# Substitutions in a minibinder against an Arthrobacter HtaA domain-containing protein

Target, the HtaA domain-containing protein: MTATETLTRRNTGLVWGLKDSFLAYVAGCPDGTVELSPGTGQLPDGSFYFSPDPGAPPAALQFRGGVRLRAHGGMLDVCLADPRVDEVSGQPVLTAETWKDGVWQRISFADLSWLPAVAGTDDDGGDGTVRTLLAETRLHPEATALFDDTYPAGEVLSPLLVRTPLEDSNS

Starting minibinder, 68 residues: SARMPPEHQEAVLDMLEEVLEIMFRHVRDKMEAAAGLSEEERRRLRREVEIYREFERRFLAFLESLEQ

Backbone model:
């Protein structure tokens, strides 16, 4: 086992699928496309993986990559890039860049509710260097227009998974 | 089907395996205590179980895609 493999075994990132029925809808459209930016992957179920942002602190909940979903000649055009978990008024919120009116804008996509059961993953077996966070997600009011108001604010979306390093070494 | 570089595949598999380990540990513990849970706590537990099952489905689909 090499030092590089040790870092890989603490593999980190964000996994999120927006909304399963939405992804299935785009996949079923004759002209539907899903474009992935570098740092992004797509799982077999259609959900997405975003790699850690190398420009951010290792324990930050900042990720890199992007997805763009299009259909109906561009009438459906949903873009999400460089997702980050922010705190807005004490509540965790998934924010990301979107392309709107000729500019990139960071908007709130989803309100997050962390599941309480994840704390035990860092307790042991010598693997106290990462944490795993699971969240329920609900569509944020700022993002309803991106889906052409198909879903109301508060609509339950795909569950979100992040795995990130715990705080860096004790200095 | 999924397409991503091998290092991303390893990251996703590790993340999904971790979720399954969490599910096994926490769901079993809560089911053993189920008789003492309130109705609200039981509803919350069912929602949590559904989330874990979603990630289980993702993990199994990923494994199937790799066997091809």
């Amino acid at each position: 086992m090499t030092a590089t493999e040790t870092l890989t075994r603490r593999n980190t990132g964000l996994v999120w699928g927006l909304k399963d029925s939405f992804l299935a809808y785009v996949a079923g459209c004759p002209d539907g496309t899903v474009e992935l930016s570098p740092g992004t992957g797509q799982l077999p179920d259609g959900s997405f993986y975003f790699s850690p942002d190398p420009g951010a602190p290792p324990a930050a909940l900042q990720f890199r990559g992007g997805v763009r979903l299009r259909a109906h000649g561009g009438m459906l055009d949903v873009c999400l890039a460089d997702p980050r978990v922010d705190e807005v008024s004490g509540q965790p919120v998934l924010t990301a860049e979107t392309w709107k009116d000729g500019v990139w804008q960071r908007i709130s996509f989803a309100d997050l509710s962390w599941l309480p059961a994840v704390a035990g993953t860092d307790d042991d077996g010598g693997d106290g260097t990462v944490r795993t966070l699971l969240a329920e997600t609900r569509l944020h009011p700022e993002a309803t227009a991106l889906f052409d108001d198909t879903y109301p604010a508060g609509e339950v979306l795909s569950p979100l998974l992040v795995r990130t390093p715990l705080e860096d070494s004790n200095s | 089907s999924a397409r991503m570089p091998p290092e991303h595949q390893e990251a996703v598999l590790d993340m999904l395996e971790e979720v399954l380990e969490i599910m096994f540990r926490h769901v079993r513990d809560k089911m053993e205590a189920a008789a003492g849970l309130s109705e609200e706590e039981r509803r919350r537990l069912r929602r949590e179980v559904e989330i874990y099952r979603e990630f289980e489905r993702r993990f199994l689909a990923f494994l199937e895609s790799l066997e091809q």

The site consisted mostly of target strands and their adjoining loops. The binder's N-terminal loop ran beside target G41 to P44. Helix 1 crossed a largely hydrophobic surface that included target L43, Y49, L134 and L161, while helix 2 reached from target L115 and E136 past P159 to P44 and D45.

All structures and outcomes here were computed, and none was measured. Each step was compared with the template, meaning the best design up to that point.

## Step 1: M15H+F62M

Following M15H+F62M, the target was predicted to be bound far worse than by the starting design, which remained the template. In helix 1, M15 had nestled among target G13, L14, V15, Y49, L161 and R163, and in helix 2, F62 had covered target L43 and P44. The variant could not be placed reliably. A rigid, polar histidine may have suited the methionine's niche poorly, though its effect was not separated from that of F62M.

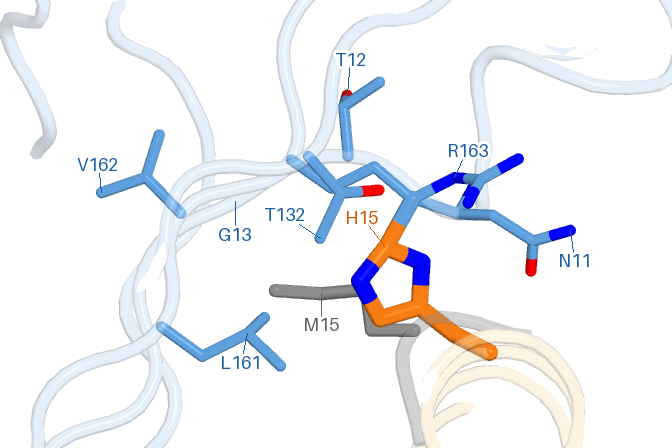
M15H beside target G13, L161 and R163, with the old side chain gray, the new one orange and target residues blue. Here and below, any dashes link polar atoms that lie close in one sampled model; the text follows the consensus of the predictions, so the two can differ.

## Step 2: D14V+I22L

The D14V+I22L variant outperformed the template in predicted binding and replaced it. In helix 1, D14 had only grazed target R9, N11 and R163, whereas V14 rested against N11. L22 kept the isoleucine's contact with target T132, and binder E18 gained one with target R163. Closer packing at position 14 or leucine's greater preference for helices could have accounted for the gain.

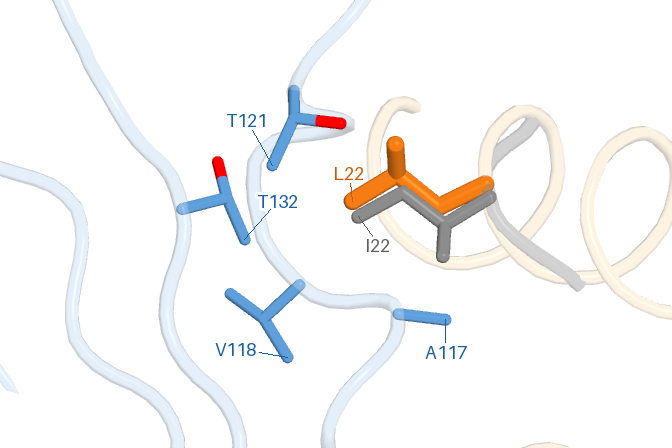
I22L near target A117, V118, T121 and T132.

## Step 3: M4V+F24K

With M4V+F24K, binding was expected to increase, and both substitutions were carried forward. In the N-terminal loop, V4 kept the methionine's contacts with target G41 and L43 but not Q42. Position 24 in helix 1 made no lasting target contact as either residue, so lysine may simply have suited an exposed site. Binder E10 also picked up target N11, and binder A61 replaced S65 against target P44. Neither substitution was tested alone.

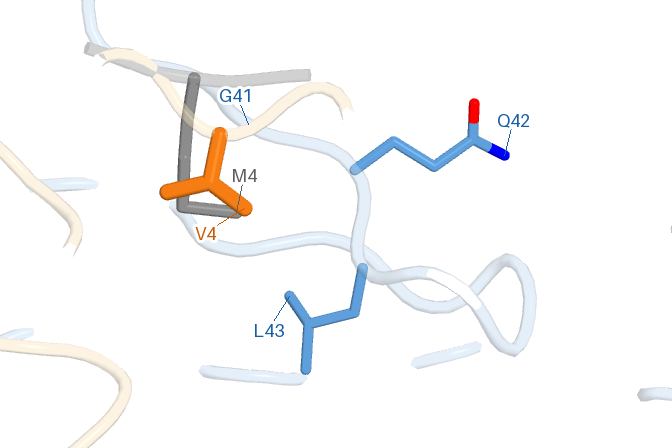
M4V alongside target G41, Q42 and L43.

## Step 4: A11T+M15F

The computed consequence of A11T+M15F for complex formation was a large loss. A11, in helix 1, had sat against target N11 and Y49, with a backbone hydrogen bond to N11, and M15 had filled the niche between target V15, Y49 and L161. No dependable binding mode emerged. A branched threonine, a stiff phenyl ring, or both probably crowded this closely fitted stretch.

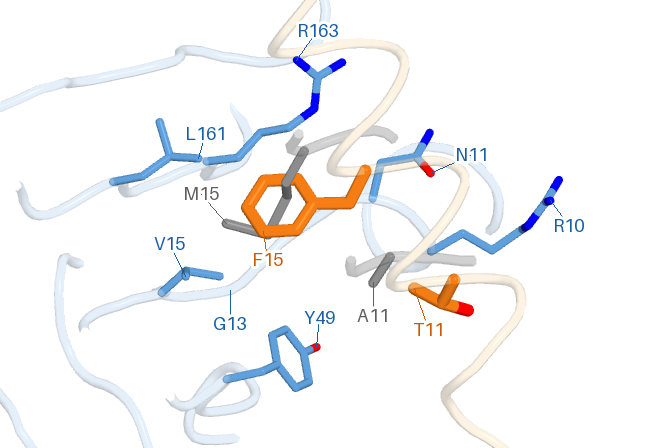
A11T+M15F among target N11, V15, Y49 and L161.

## Step 5: H8T+S65I

H8T+S65I was modelled as a severe impairment of binding. H8, early in helix 1, had leaned on target Y49, while S65, late in helix 2, had only skimmed target P44. The variant's position was too uncertain to assign new contacts. Threonine may have failed to replace a ring against the tyrosine, or a branched isoleucine may have disturbed the end of helix 2.

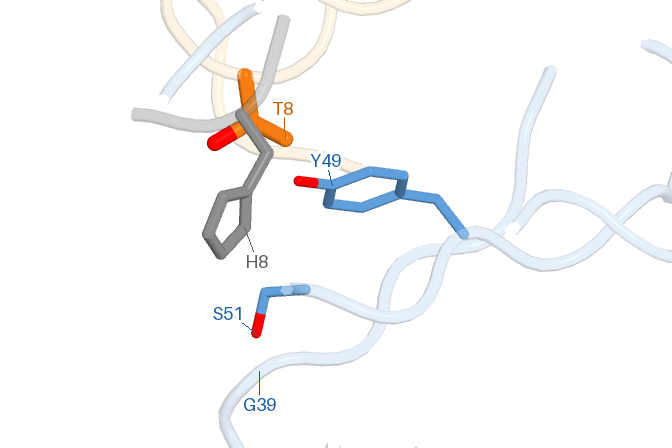
H8T near target G39, Y49 and S51.

## Step 6: V19I+H26Y

The binder with V19I+H26Y was predicted to be a hit comparable to the template, and it was not adopted. In helix 1, I19 kept the valine's contacts with target L134 and L161 and exchanged T132 for V118. Y26 lay on target A117 as the histidine had, and binder I51 lost target E136. The larger side chains seemed to redistribute packing without improving it.

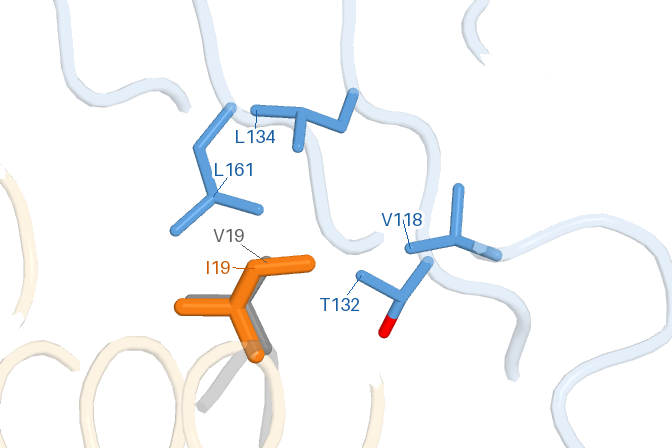
V19I facing target V118, T132, L134 and L161.

## Step 7: E10D+V12A

Following E10D+V12A, the target was expected to be bound much more weakly than by the template. Both substitutions shortened helix 1 side chains: E10 had reached target N11, and V12 had fitted against target L43 and Y49. No trustworthy complex was obtained. Lost hydrophobic packing at position 12 was a plausible cause, although aspartate's shorter reach and lower helix propensity could also have mattered.

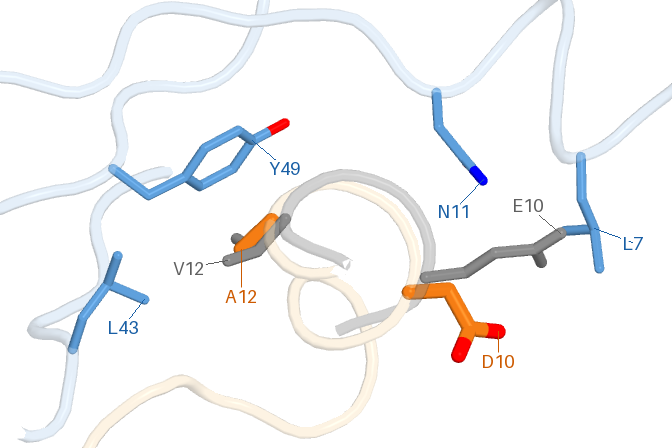
E10D+V12A beside target N11, L43 and Y49.

## Step 8: R3T+V19N

The R3T+V19N variant's modelled binding paralleled that of the template, which was kept. R3 had touched target L36 and hydrogen-bonded to target Q42 and the V34 backbone, whereas T3 made only a hydrogen bond to the Q42 backbone. N19 stayed on target L161 but gave up T132 and L134. The contacts did not explain why these losses cost so little.

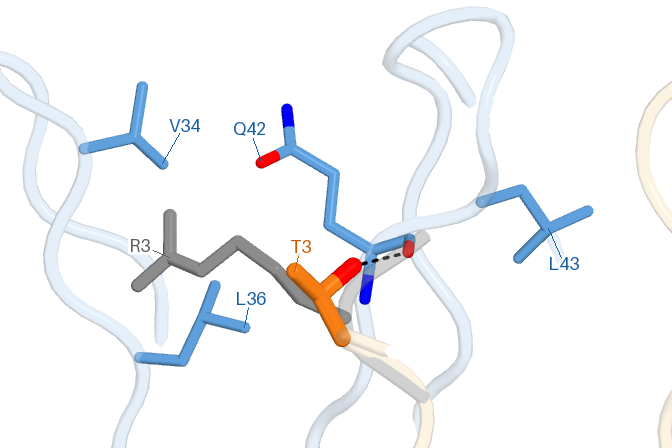
R3T near target V34, L36 and Q42.

## Step 9: R3S+V4N

With R3S+V4N, binding was expected to fall far below the template's. S3 lost the arginine's hydrogen bonds and merely brushed target G41 and Q42. N4 kept target G41 and bonded to the Q42 backbone, but lost the valine's contact with target L43. A new salt bridge from binder R57 to target D20 did not compensate. Since step 8 had tolerated losing the arginine, the polar residue at position 4 was the likelier cause.

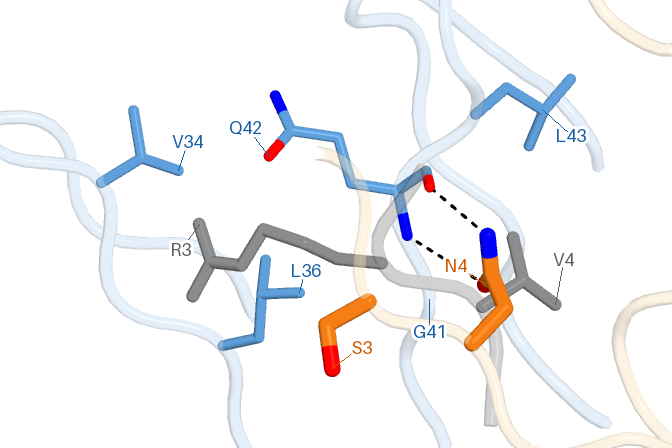
R3S+V4N alongside target L36, G41, Q42 and L43.

## Step 10: M15W+I51K

For complex formation, M15W+I51K brought a large predicted loss. M15 had occupied its niche by target V15 and L161, and I51, in helix 2, had contacted target L115, E136 and P159. The variant found no convincing placement. Tryptophan was probably too bulky for the niche, and lysine may also have been unwelcome on a partly nonpolar patch.

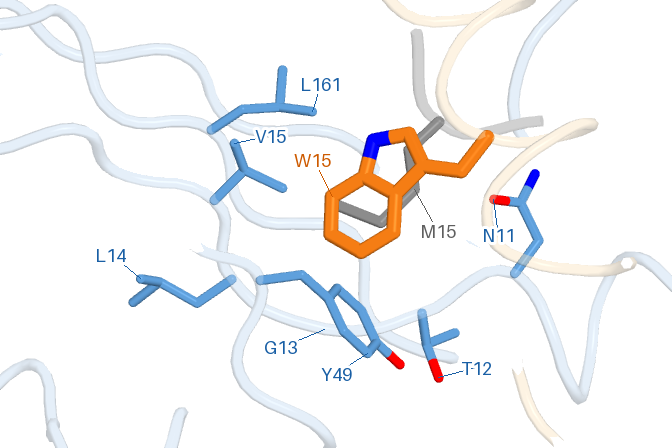
M15W among target G13, L14, V15, Y49 and L161.

## Step 11: A11V+L22I

A11V+L22I was computed to impair binding severely. V11 still touched target N11 and Y49 and added T12, but the alanine's backbone hydrogen bond to N11 disappeared, as did binder E10's contact with that residue. I22, a return to the starting residue, met target V118 and T132 just as leucine had. This suggested crowding at position 11, although the reversion may have contributed.

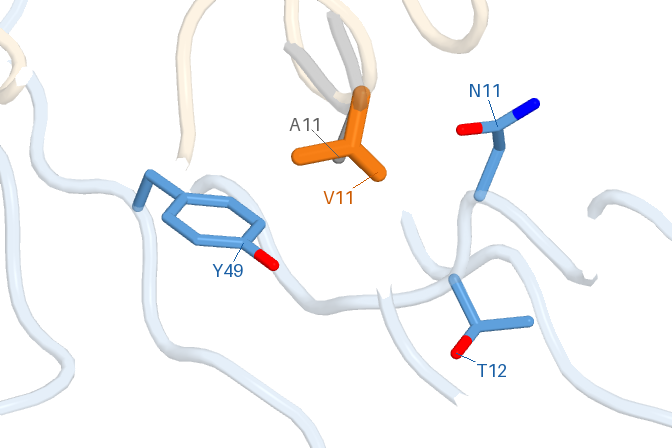
A11V against target N11, T12 and Y49.

## Step 12: M15H+F62G

The binder with M15H+F62G was predicted to be a far weaker hit than the template. Histidine again replaced the methionine lodged among target V15, Y49 and L161, and glycine removed the ring that had covered target P44. The complex was too uncertain to interpret. The resemblance to step 1 implicated histidine, but both variants had also lost F62, and glycine tends to destabilize helices.

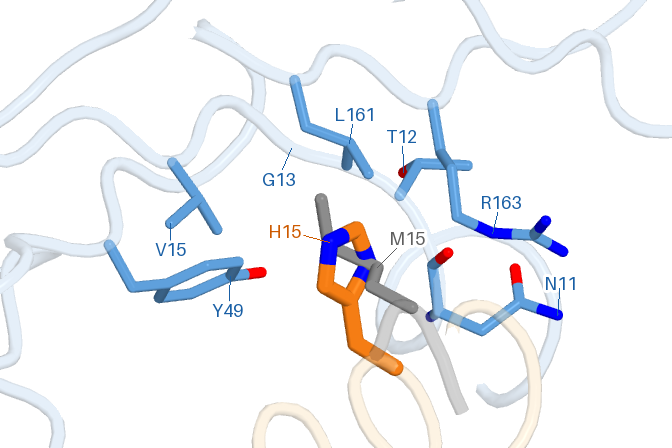
M15H surrounded by target G13, V15, Y49, L161 and R163.

## Step 13: V19I+A61L

Following V19I+A61L, the target was predicted to be bound better, and the variant became the template. I19 held target L134 and L161 but not T132. In helix 2, L61 extended the alanine's contact with target P44 to D45. Binder L22 gained target G120, binder H26 gained target V118, and binder R58 moved its hydrogen bond from target S158 to S47. V19I had brought no gain alongside H26Y, which hinted at a benefit from the longer leucine without isolating it.

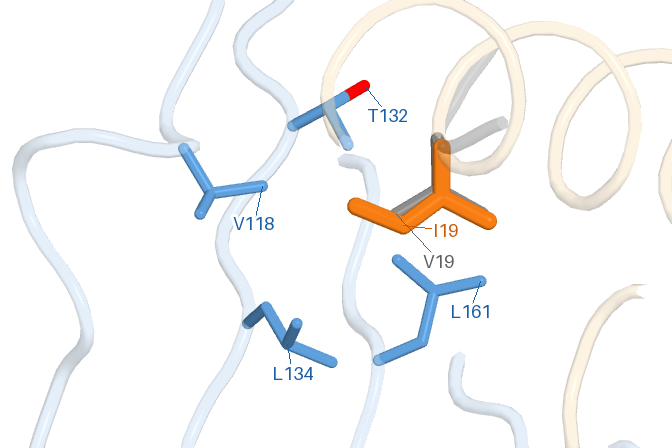
V19I beside target V118, T132, L134 and L161.

## Step 14: V14H+F62V

The V14H+F62V variant underperformed the template by a wide margin in predicted binding. V14 had by now contacted target N11 and R163, and H14 kept only N11. V62 touched target L43 and D45 as well as the phenylalanine's partner, P44, but the binder shifted. Binder V4, E10 and M15 lost target G41, N11 and V15, respectively. The smaller residue at position 62 may have let helix 2 settle closer at the expense of contacts elsewhere.

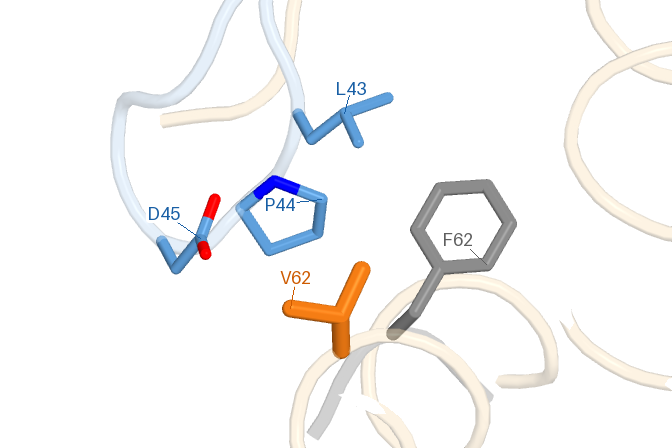
F62V near target L43, P44 and D45, with the old binder laid onto the new pose.

## Step 15: I19A+F55Y

With I19A+F55Y, binding was expected to decrease relative to the template. A19 still met target L134 and L161. In helix 2, Y55 kept the phenylalanine's contacts with target L134, P159 and L161 and added a hydrogen bond to the L161 backbone. Binder L22 and H26 lost target G120 and V118, respectively. Because position 19 had tolerated asparagine, the cost of burying a hydroxyl at position 55 was a reasonable suspect, though alanine may also have left a gap.

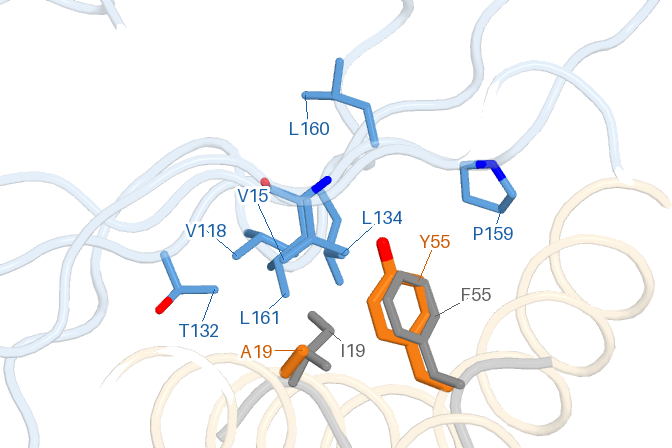
I19A+F55Y facing target L134, P159 and L161.

## Step 16: A11I+S65V

The modelled consequence of A11I+S65V was a large loss of binding. I11 remained against target N11 and Y49 but lacked the alanine's backbone hydrogen bond, and binder E10 and V14 both came away from target N11. V65 sat more firmly on target P44 than serine had. The pattern echoed step 11, suggesting that a branched side chain at position 11 pushed the target loop away from helix 1.

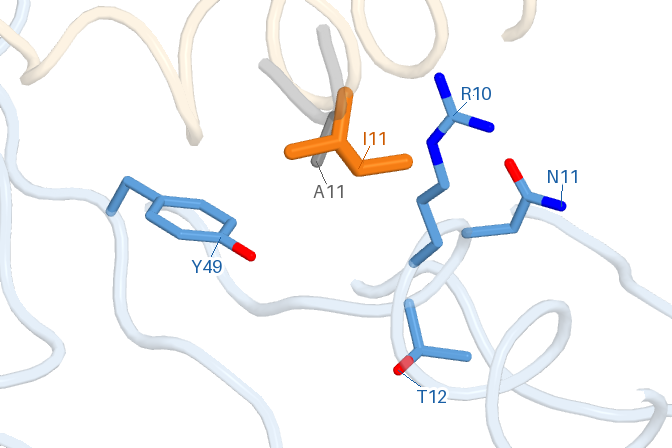
A11I near target R10, N11, T12 and Y49.

## Step 17: H8Y+R57N

H8Y+R57N was a probable wash in predicted binding, and the template stood. Y8 kept the histidine's contact with target Y49 and added G39 and S51. In helix 2, R57 had lacked a consistent partner, and N57 scarcely reached target D45. Another aromatic ring appeared acceptable at position 8, though the broader contact brought no net benefit in this pair.

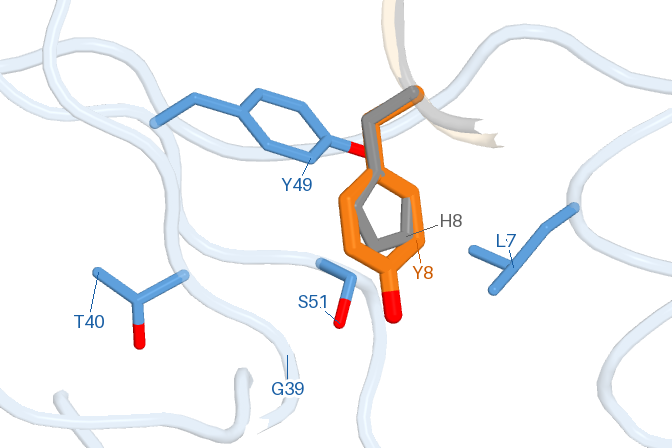
H8Y beside target G39, Y49 and S51.

## Step 18: R3Y+E48L

The binder with R3Y+E48L was predicted to be a comparable hit and did not replace the template. Y3 preserved the backbone-to-backbone hydrogen bond with target Q42 while losing the arginine's other interactions. In helix 2, E48 had hardly met target L115, whereas L48 lay against target V118. The two effects may each have been small, or they may have cancelled.

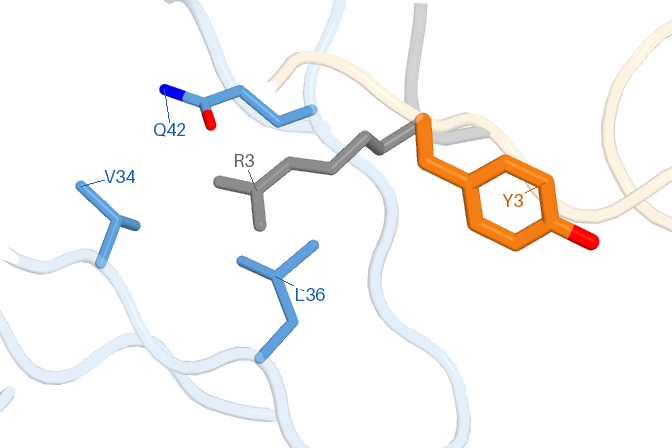
R3Y alongside target V34, L36 and Q42.

## The final design

The best design came from step 13 and carried M4V+D14V+V19I+I22L+F24K+A61L. It was predicted to bind far better than the starting design, and its interface was modelled with confidence.

Final sequence: SARVPPEHQEAVLVMLEEILELMKRHVRDKMEAAAGLSEEERRRLRREVEIYREFERRFLLFLESLEQ

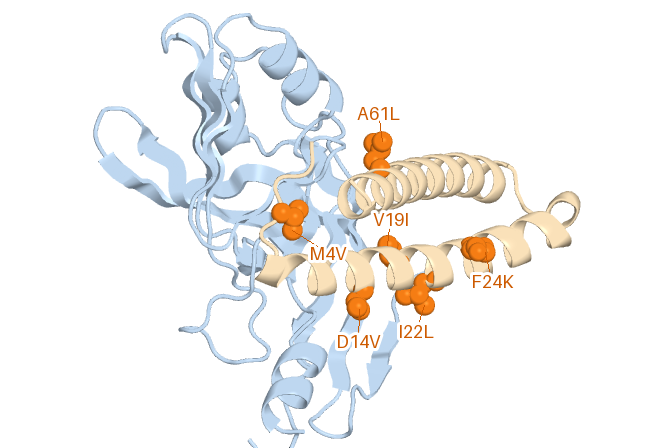
The whole final complex, with the target pale blue, the binder pale orange and side chains that differ from the start as orange spheres.

## What the predictions favored for this target

Because substitutions came in pairs, preferences at single positions remained inferences. The predictions favored a closely fitted helix 1, with a small A11 beside target N11 and Y49, a hydrophobic V12 on target L43 and Y49, and a flexible M15 among target V15, Y49 and L161. In helix 2, they favored F55 over target L134, P159 and L161, and F62 on target P44. Binder R47 and R58 formed salt bridges with target E136 and D45 but were never varied.

The predicted gains came with aliphatic residues around this core, namely binder V4, V14, I19, L22 and L61, along with K24 away from the interface. Binder position 8 accepted either histidine or tyrosine, position 19 was fairly tolerant, and position 3 varied without clear cost when a hydrogen bond to the target Q42 backbone survived.

The predictions argued against branched residues at binder position 11, rings at 15, and replacing F62, each of which repeatedly accompanied large losses. On thinner evidence, they also disfavored a polar residue at 4, shorter side chains at 8, 10 or 12, and an added hydroxyl at 55. New contacts often failed to help when the fit of helix 1 around target N11 was disturbed.